# Variants of a minibinder against an HsdR N-terminal domain-containing protein

The target was a type I restriction enzyme HsdR N-terminal domain-containing protein from Chlamydiia.

Target sequence: MASSPQNKKIYDSIRKKWVIATPEELVRQKILNLLTHELGYPSHAIAIEKKLSELPHLQKGEVPLRRLDILCYETETFRPLLLIECKGIPLQEKMLAQVMGYNAFIKAPLICLANDGEFLLGWEDPKRVMTLDRLPSYRELCNETSGMGETRIS

Starting binder sequence: MILFFRQKEENGRPFVEVKVFLNGKFIRVNVYPYPRIEIYIDPGADVSEEEKEEIRREIREVKELQ

A model of the two together, with the target as the first chain:
Amino acid sequence: MASSPQNKKIYDSIRKKWVIATPEELVRQKILNLLTHELGYPSHAIAIEKKLSELPHLQKGEVPLRRLDILCYETETFRPLLLIECKGIPLQEKMLAQVMGYNAFIKAPLICLANDGEFLLGWEDPKRVMTLDRLPSYRELCNETSGMGETRIS
Amino acid sequence: MILFFRQKEENGRPFVEVKVFLNGKFIRVNVYPYPRIEIYIDPGADVSEEEKEEIRREIREVKELQ
Repeated sequence: MASSPQNKKIYDSIRKKWVIATPEELVRQKILNLLTHELGYPSHAIAIEKKLSELPHLQKGEVPLRRLDILCYETETFRPLLLIECKGIPLQEKMLAQVMGYNAFIKAPLICLANDGEFLLGWEDPKRVMTLDRLPSYRELCNETSGMGETRIS
Repeated sequence: MILFFRQKEENGRPFVEVKVFLNGKFIRVNVYPYPRIEIYIDPGADVSEEEKEEIRREIREVKELQ
């Protein structure tokens, strides 16, 4: 299996385009594959490399001119579930502050900072922490966070 | 309060490093879940006794650390 040189391209089936396989992009693609093929996150509800102003749940708000990496939504309500930032370098504490800054506007219950060899999961509510070192499945995360505004019947 | 988790090991002993974001600052906390939960807040952290008690209370509520 050939290594992934920086100018090699890989296909992104969610964005429907070829992307350069930089170290960060390889992390992003590994995570997207995990999310959609193993953890059940619907690909139609994943925003990738979008400006905050382009997000459907924030289009009427005032947001910074910033670009997120990966944001997963719940499909029925389009509420944010999981914000992921991918890095091609070792994780640093200042990167956590940056992700939290995005999430102050996005308000996903779970944030993740990931690189090639590890990721850190940040749970916004300590009482709802369900995983420490693995990303929860779509179903798990939807169920655990349903009390955050998901009242469809009653 | 936001909690970030990283599984770690020191001298063969596993623990969870928790980065706690509270009141605008990060506090490093080491948690040893076995055989009973032990919570060690970085002694050099700039945190009040009230903040330390809040951190301990919230960490003890994390079911995955039990």

All structures and binding effects were predicted by computation, and none was measured experimentally.

(1) F5M, in the binder's first strand, was expected to weaken the complex greatly relative to the starting design, which served as the first template. Phe5 had formed a backbone hydrogen bond with target Leu121 and rested against target Trp123, Val129 and Leu132. The variant could not be placed reliably on the target, suggesting that flexible methionine was a poor substitute for the ring in this hydrophobic patch.

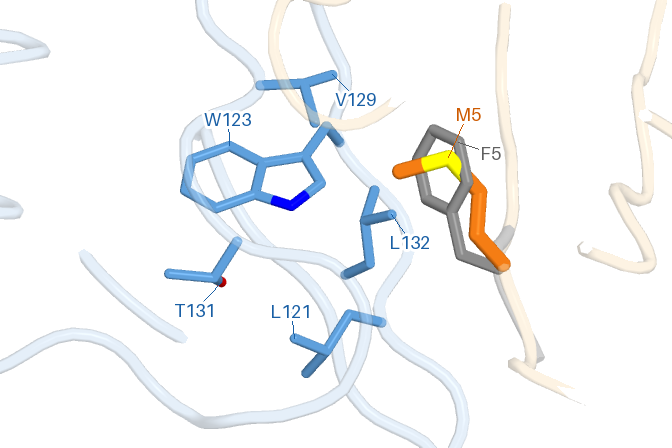
F5M laid onto the template's pose near target Trp123, Val129 and Leu132, with the old side chain gray, the new one orange and target residues blue. These views use one predicted model apiece and draw its polar contacts as dashes; the description keeps to bonds found in a majority of the models.

(2) The K19I variant was predicted to bind more tightly than the template. On the second strand, Lys19 had formed a salt bridge with target Glu93, whereas Ile19 lay against target Leu96 and Leu120. Covering nonpolar surface was probably worth more here than the charge pair. This variant became the template.

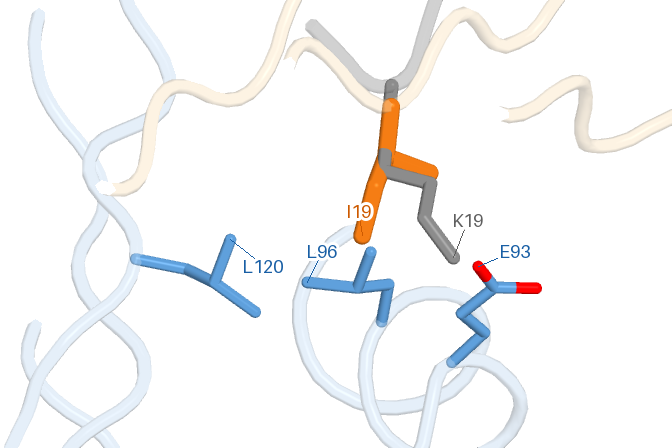
K19I with target Glu93, Leu96 and Leu120.

(3) With V16I/F26E in place, the binder was modelled to bind worse. Second-strand residue 16 only grazed target Leu132 in either form. On the third strand, Phe26 had covered target Leu96, Ala97 and Met100, while Glu26 brought a negative charge close to target Glu93. Lost packing and repulsion were likely causes, although F26E was not tested alone.

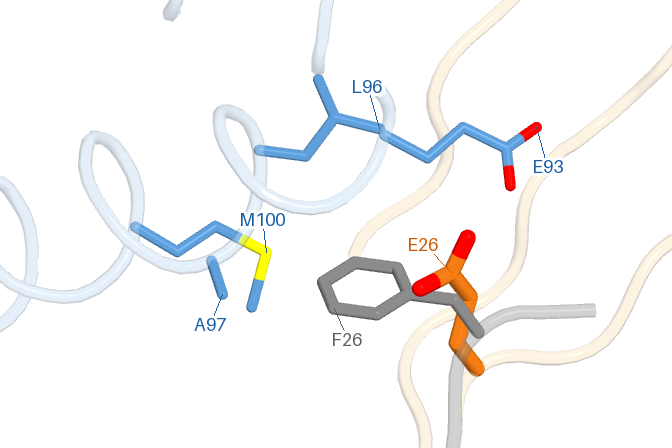
F26E with target Glu93, Leu96, Ala97 and Met100.

(4) When F5Y/I19G was applied, predicted binding went down, and no dependable binding arrangement emerged. Tyrosine added a hydroxyl to a ring that had faced hydrophobic target residues, and glycine removed the side chain that had met target Leu96 and Leu120. Either mutation could have been responsible.

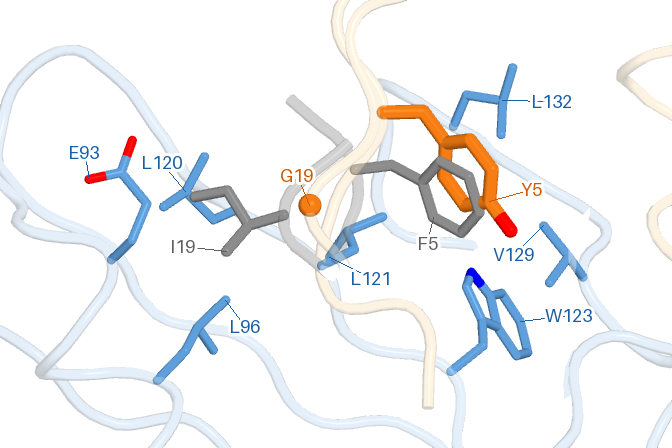
F5Y/I19G with target Leu96, Leu120, Trp123, Val129 and Leu132.

(5) Introducing E61D into the binder's helix kept its predicted affinity about the same. Glu61 had formed a salt bridge with target Lys127, which the shorter aspartate scarcely reached. That charge pair apparently contributed little, and the template was retained.

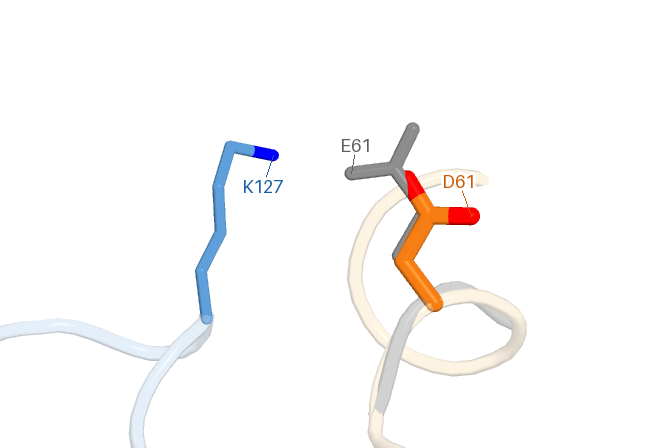
E61D with target Lys127.

(6) E58I/K63M, both in the helix, was expected to strengthen the complex greatly. Ile58 settled against target Pro126, which Glu58 had only brushed, and Met63 reached target Leu132, whereas Lys63 had lacked a stable contact. Binder Gln7 gained a hydrogen bond to the backbone of Leu132, and binder Gln66 also contacted that residue. Some contacts disappeared, including the salt bridge from binder Glu61. Nonpolar side chains plausibly suited this target loop better than charged ones, although their separate contributions were unresolved. Both were carried into the template.

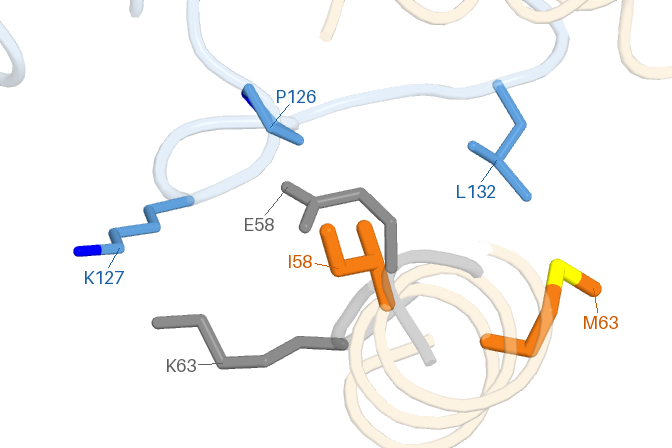
E58I/K63M with target Pro126, Lys127 and Leu132.

(7) The M1L variant was predicted to bind less tightly than the template. The N-terminal Met1 had skimmed target Glu124 and Pro126, and Leu1 sat more firmly on Pro126. Binder Ile2 lost contact with Glu124, while binder Gln66 gained a hydrogen bond to the backbone of target Val129. These mixed changes did not clearly explain the decline.

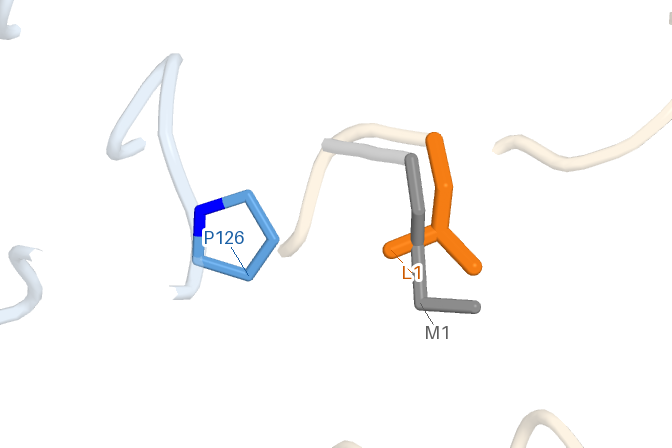
M1L with target Pro126.

(8) With R6N/I58L in place, the binder was modelled to bind far worse. On the first strand, the salt bridge from Arg6 to target Glu118 became a hydrogen bond from neutral Asn6, while Leu58 still contacted target Pro126. Binder Leu3 also lost its backbone hydrogen bond with target Trp123. Weaker charge attraction and strand pairing may both have mattered, but neither mutation was isolated.

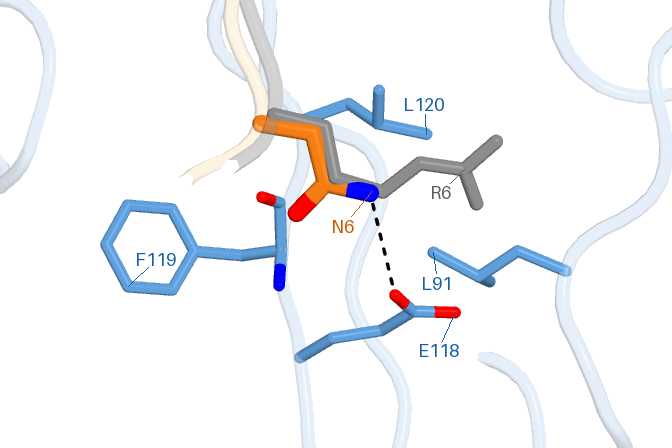
R6N with target Glu118 and Leu120.

(9) When I2T/Y40E was applied, predicted binding stayed roughly flat. First-strand Thr2 preserved the contacts of isoleucine with target Met100 and Glu124 and added a hydrogen bond to Glu124. Residue 40, on the fourth strand, had no persistent target contact before or after. The added bond brought no evident net benefit in this pairing, and the template was unchanged.

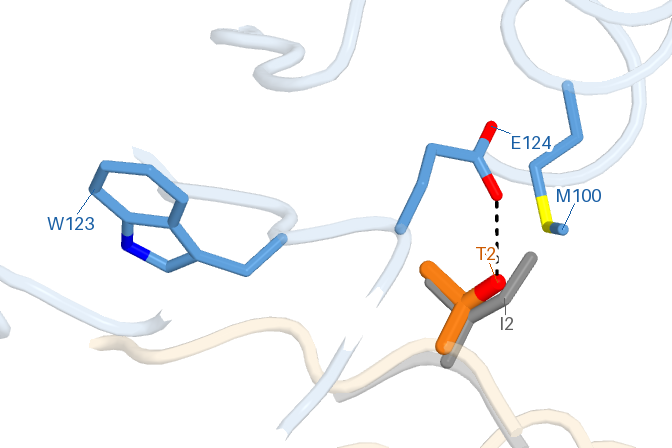
I2T with target Met100, Trp123 and Glu124.

(10) Introducing R6F sharply lowered the predicted affinity. Phe6 still lay against target Leu120 but could not form the salt bridge with target Glu118, and binder Glu17 came close to the like-charged target Glu93. Together with the Asn6 variant, this suggested that position 6 needed its positive charge.

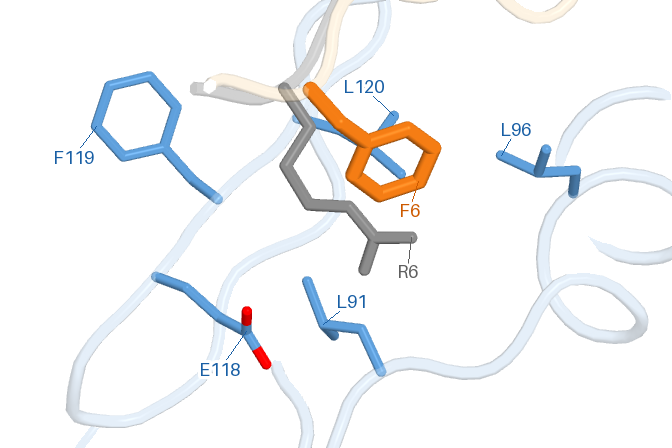
R6F with target Leu91, Glu118 and Leu120.

(11) The I2T/L65R variant was predicted to bind more tightly than the template, and replaced it. Thr2 again hydrogen-bonded to target Glu124. In the helix, Leu65 had made no lasting target contact in the preceding template, whereas the long Arg65 donated a hydrogen bond to the backbone of target Pro126. The neutral result of I2T/Y40E hinted at a role for Arg65, without establishing it.

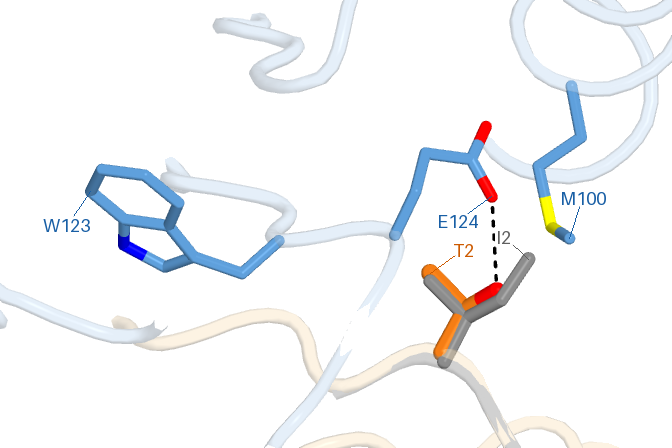
I2T with target Met100, Trp123 and Glu124.

(12) With I19Y/R65Y in place, the binder was modelled to bind about equally well. Tyr19 kept the contacts of Ile19 with target Glu93 and Leu96 and also reached target Leu120. Tyr65 gave up the hydrogen bond to target Pro126 and only brushed target Val129. A gain may have offset a loss, or both may have been minor. Neither mutation was kept.

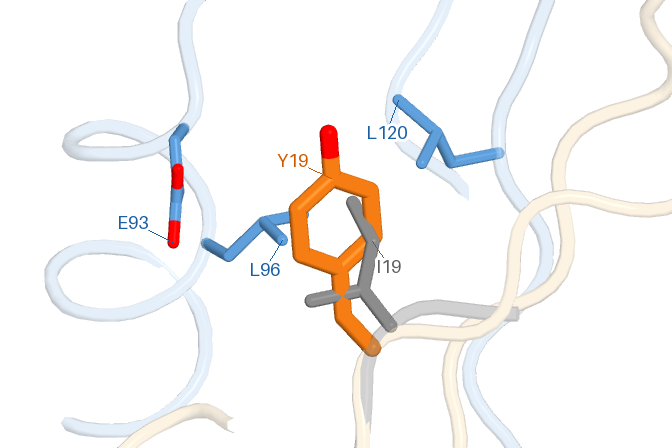
I19Y with target Glu93, Leu96 and Leu120.

(13) When T2V/Q7L was applied to the first strand, predicted binding fell. Val2 still touched target Met100 and Glu124, and Leu7 still touched target Asp133. However, the nonpolar side chains could not make the hydrogen bonds to Glu124 and the backbone of target Leu132. Losing both together may have caused the decline.

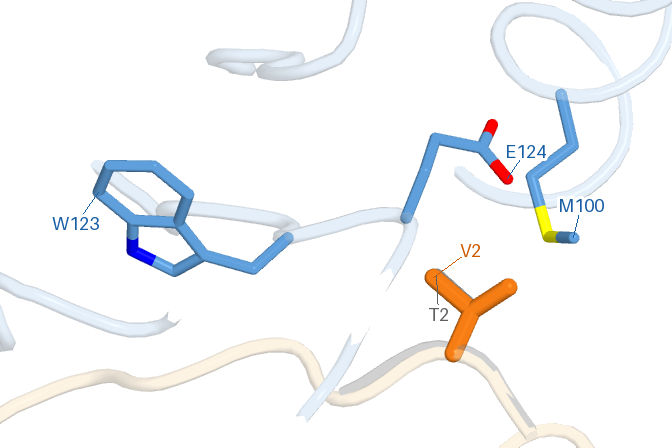
T2V with target Met100, Trp123 and Glu124.

(14) Introducing Q7M/Q66V left the predicted affinity about level. Met7 lost the hydrogen bond to target Leu132 but stayed against target Asp133. At the binder's C-terminus, Val66 contacted target Val129, Met130 and Leu132, where Gln66 had met only Leu132. The broader nonpolar contact possibly compensated for the missing bond, and the template was retained.

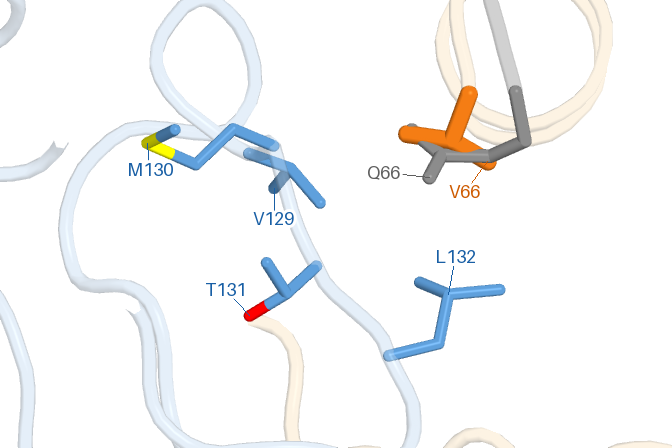
Q66V with target Val129, Met130 and Leu132.

(15) T2R/F4Y, both in the first strand, was expected to weaken the complex. Arg2 replaced the hydrogen bond to target Glu124 with a salt bridge. Tyr4 remained on target Leu96, Met100 and Gly122 but contacted Leu120 in place of Leu121. A hydroxyl in this nonpolar site or the bulk of arginine may have been costly, but the contacts did not settle the cause.

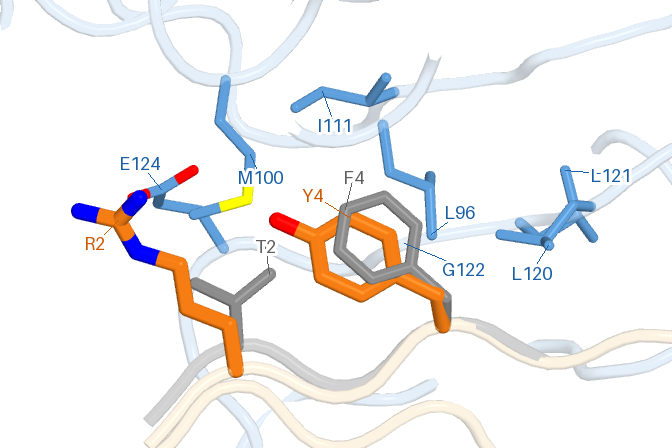
T2R/F4Y with target Leu96, Met100, Gly122 and Glu124.

(16) The Q7H variant was predicted to bind less tightly than the template. His7 lay against target Leu132 and Asp133 without glutamine's hydrogen bond to the Leu132 backbone. Because Met7 had also lacked that bond in a tolerated variant, the fit of the rigid ring may have contributed.

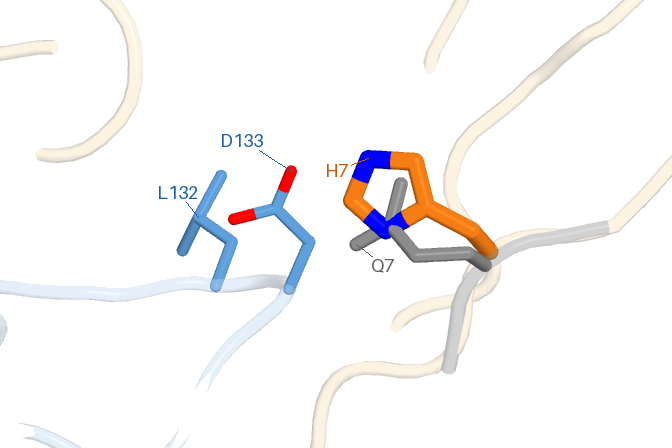
Q7H with target Leu132 and Asp133.

(17) With Q7M/I58V in place, modelled binding was about the same. Met7 traded the hydrogen bond for packing against target Leu132 and still touched target Asp133, while the smaller Val58 maintained contact with target Pro126. Flexible methionine appeared acceptable in this combination too, but neither mutation was adopted.

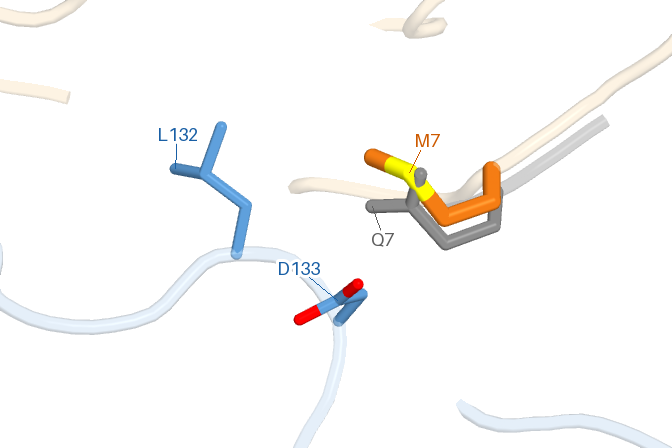
Q7M with target Leu132 and Asp133.

The best design overall was variant 11, which carried I2T/K19I/E58I/K63M/L65R relative to the start. It was predicted to bind far better than the starting design, and its interface was modelled with confidence.

Final binder sequence: MTLFFRQKEENGRPFVEVIVFLNGKFIRVNVYPYPRIEIYIDPGADVSEEEKEEIRRIIREVMERQ

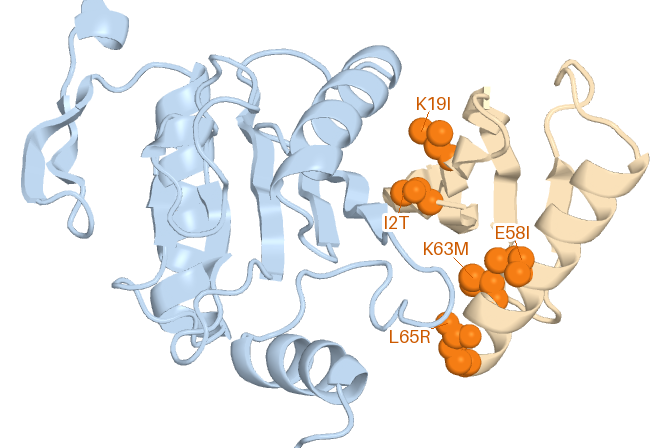
The final complex, with the target pale blue, the binder pale orange and side chains that differ from the start as orange spheres.

The predictions favored a binder whose first strand paired with a target strand, through backbone hydrogen bonds from Leu3 to target Trp123 and from Phe5 to target Leu121. The clearest side-chain preferences were phenylalanine at position 5 and positively charged arginine at position 6, opposite target Glu118. Binder Phe4, Ile19, Phe21 and Phe26 supplied a hydrophobic surface for the target helix around Leu96 and Met100. Hydrogen-bonding side chains suited binder positions 2 and 7, although isoleucine at 2 and methionine at 7 were also tolerated. Along the target loop from Pro126 to Leu132, the favored binder helix combined nonpolar residues at 58 and 63 with arginine at 65, all supported only by paired mutations.

The predictions argued most strongly against replacing binder Phe5 or Arg6, and also disfavored lysine at 19, histidine at 7 and leucine at 1. Less directly, they cautioned against an acidic residue near target Glu93, hydroxyls on the rings at binder positions 4 and 5, and removing the hydrogen bonds at positions 2 and 7 together.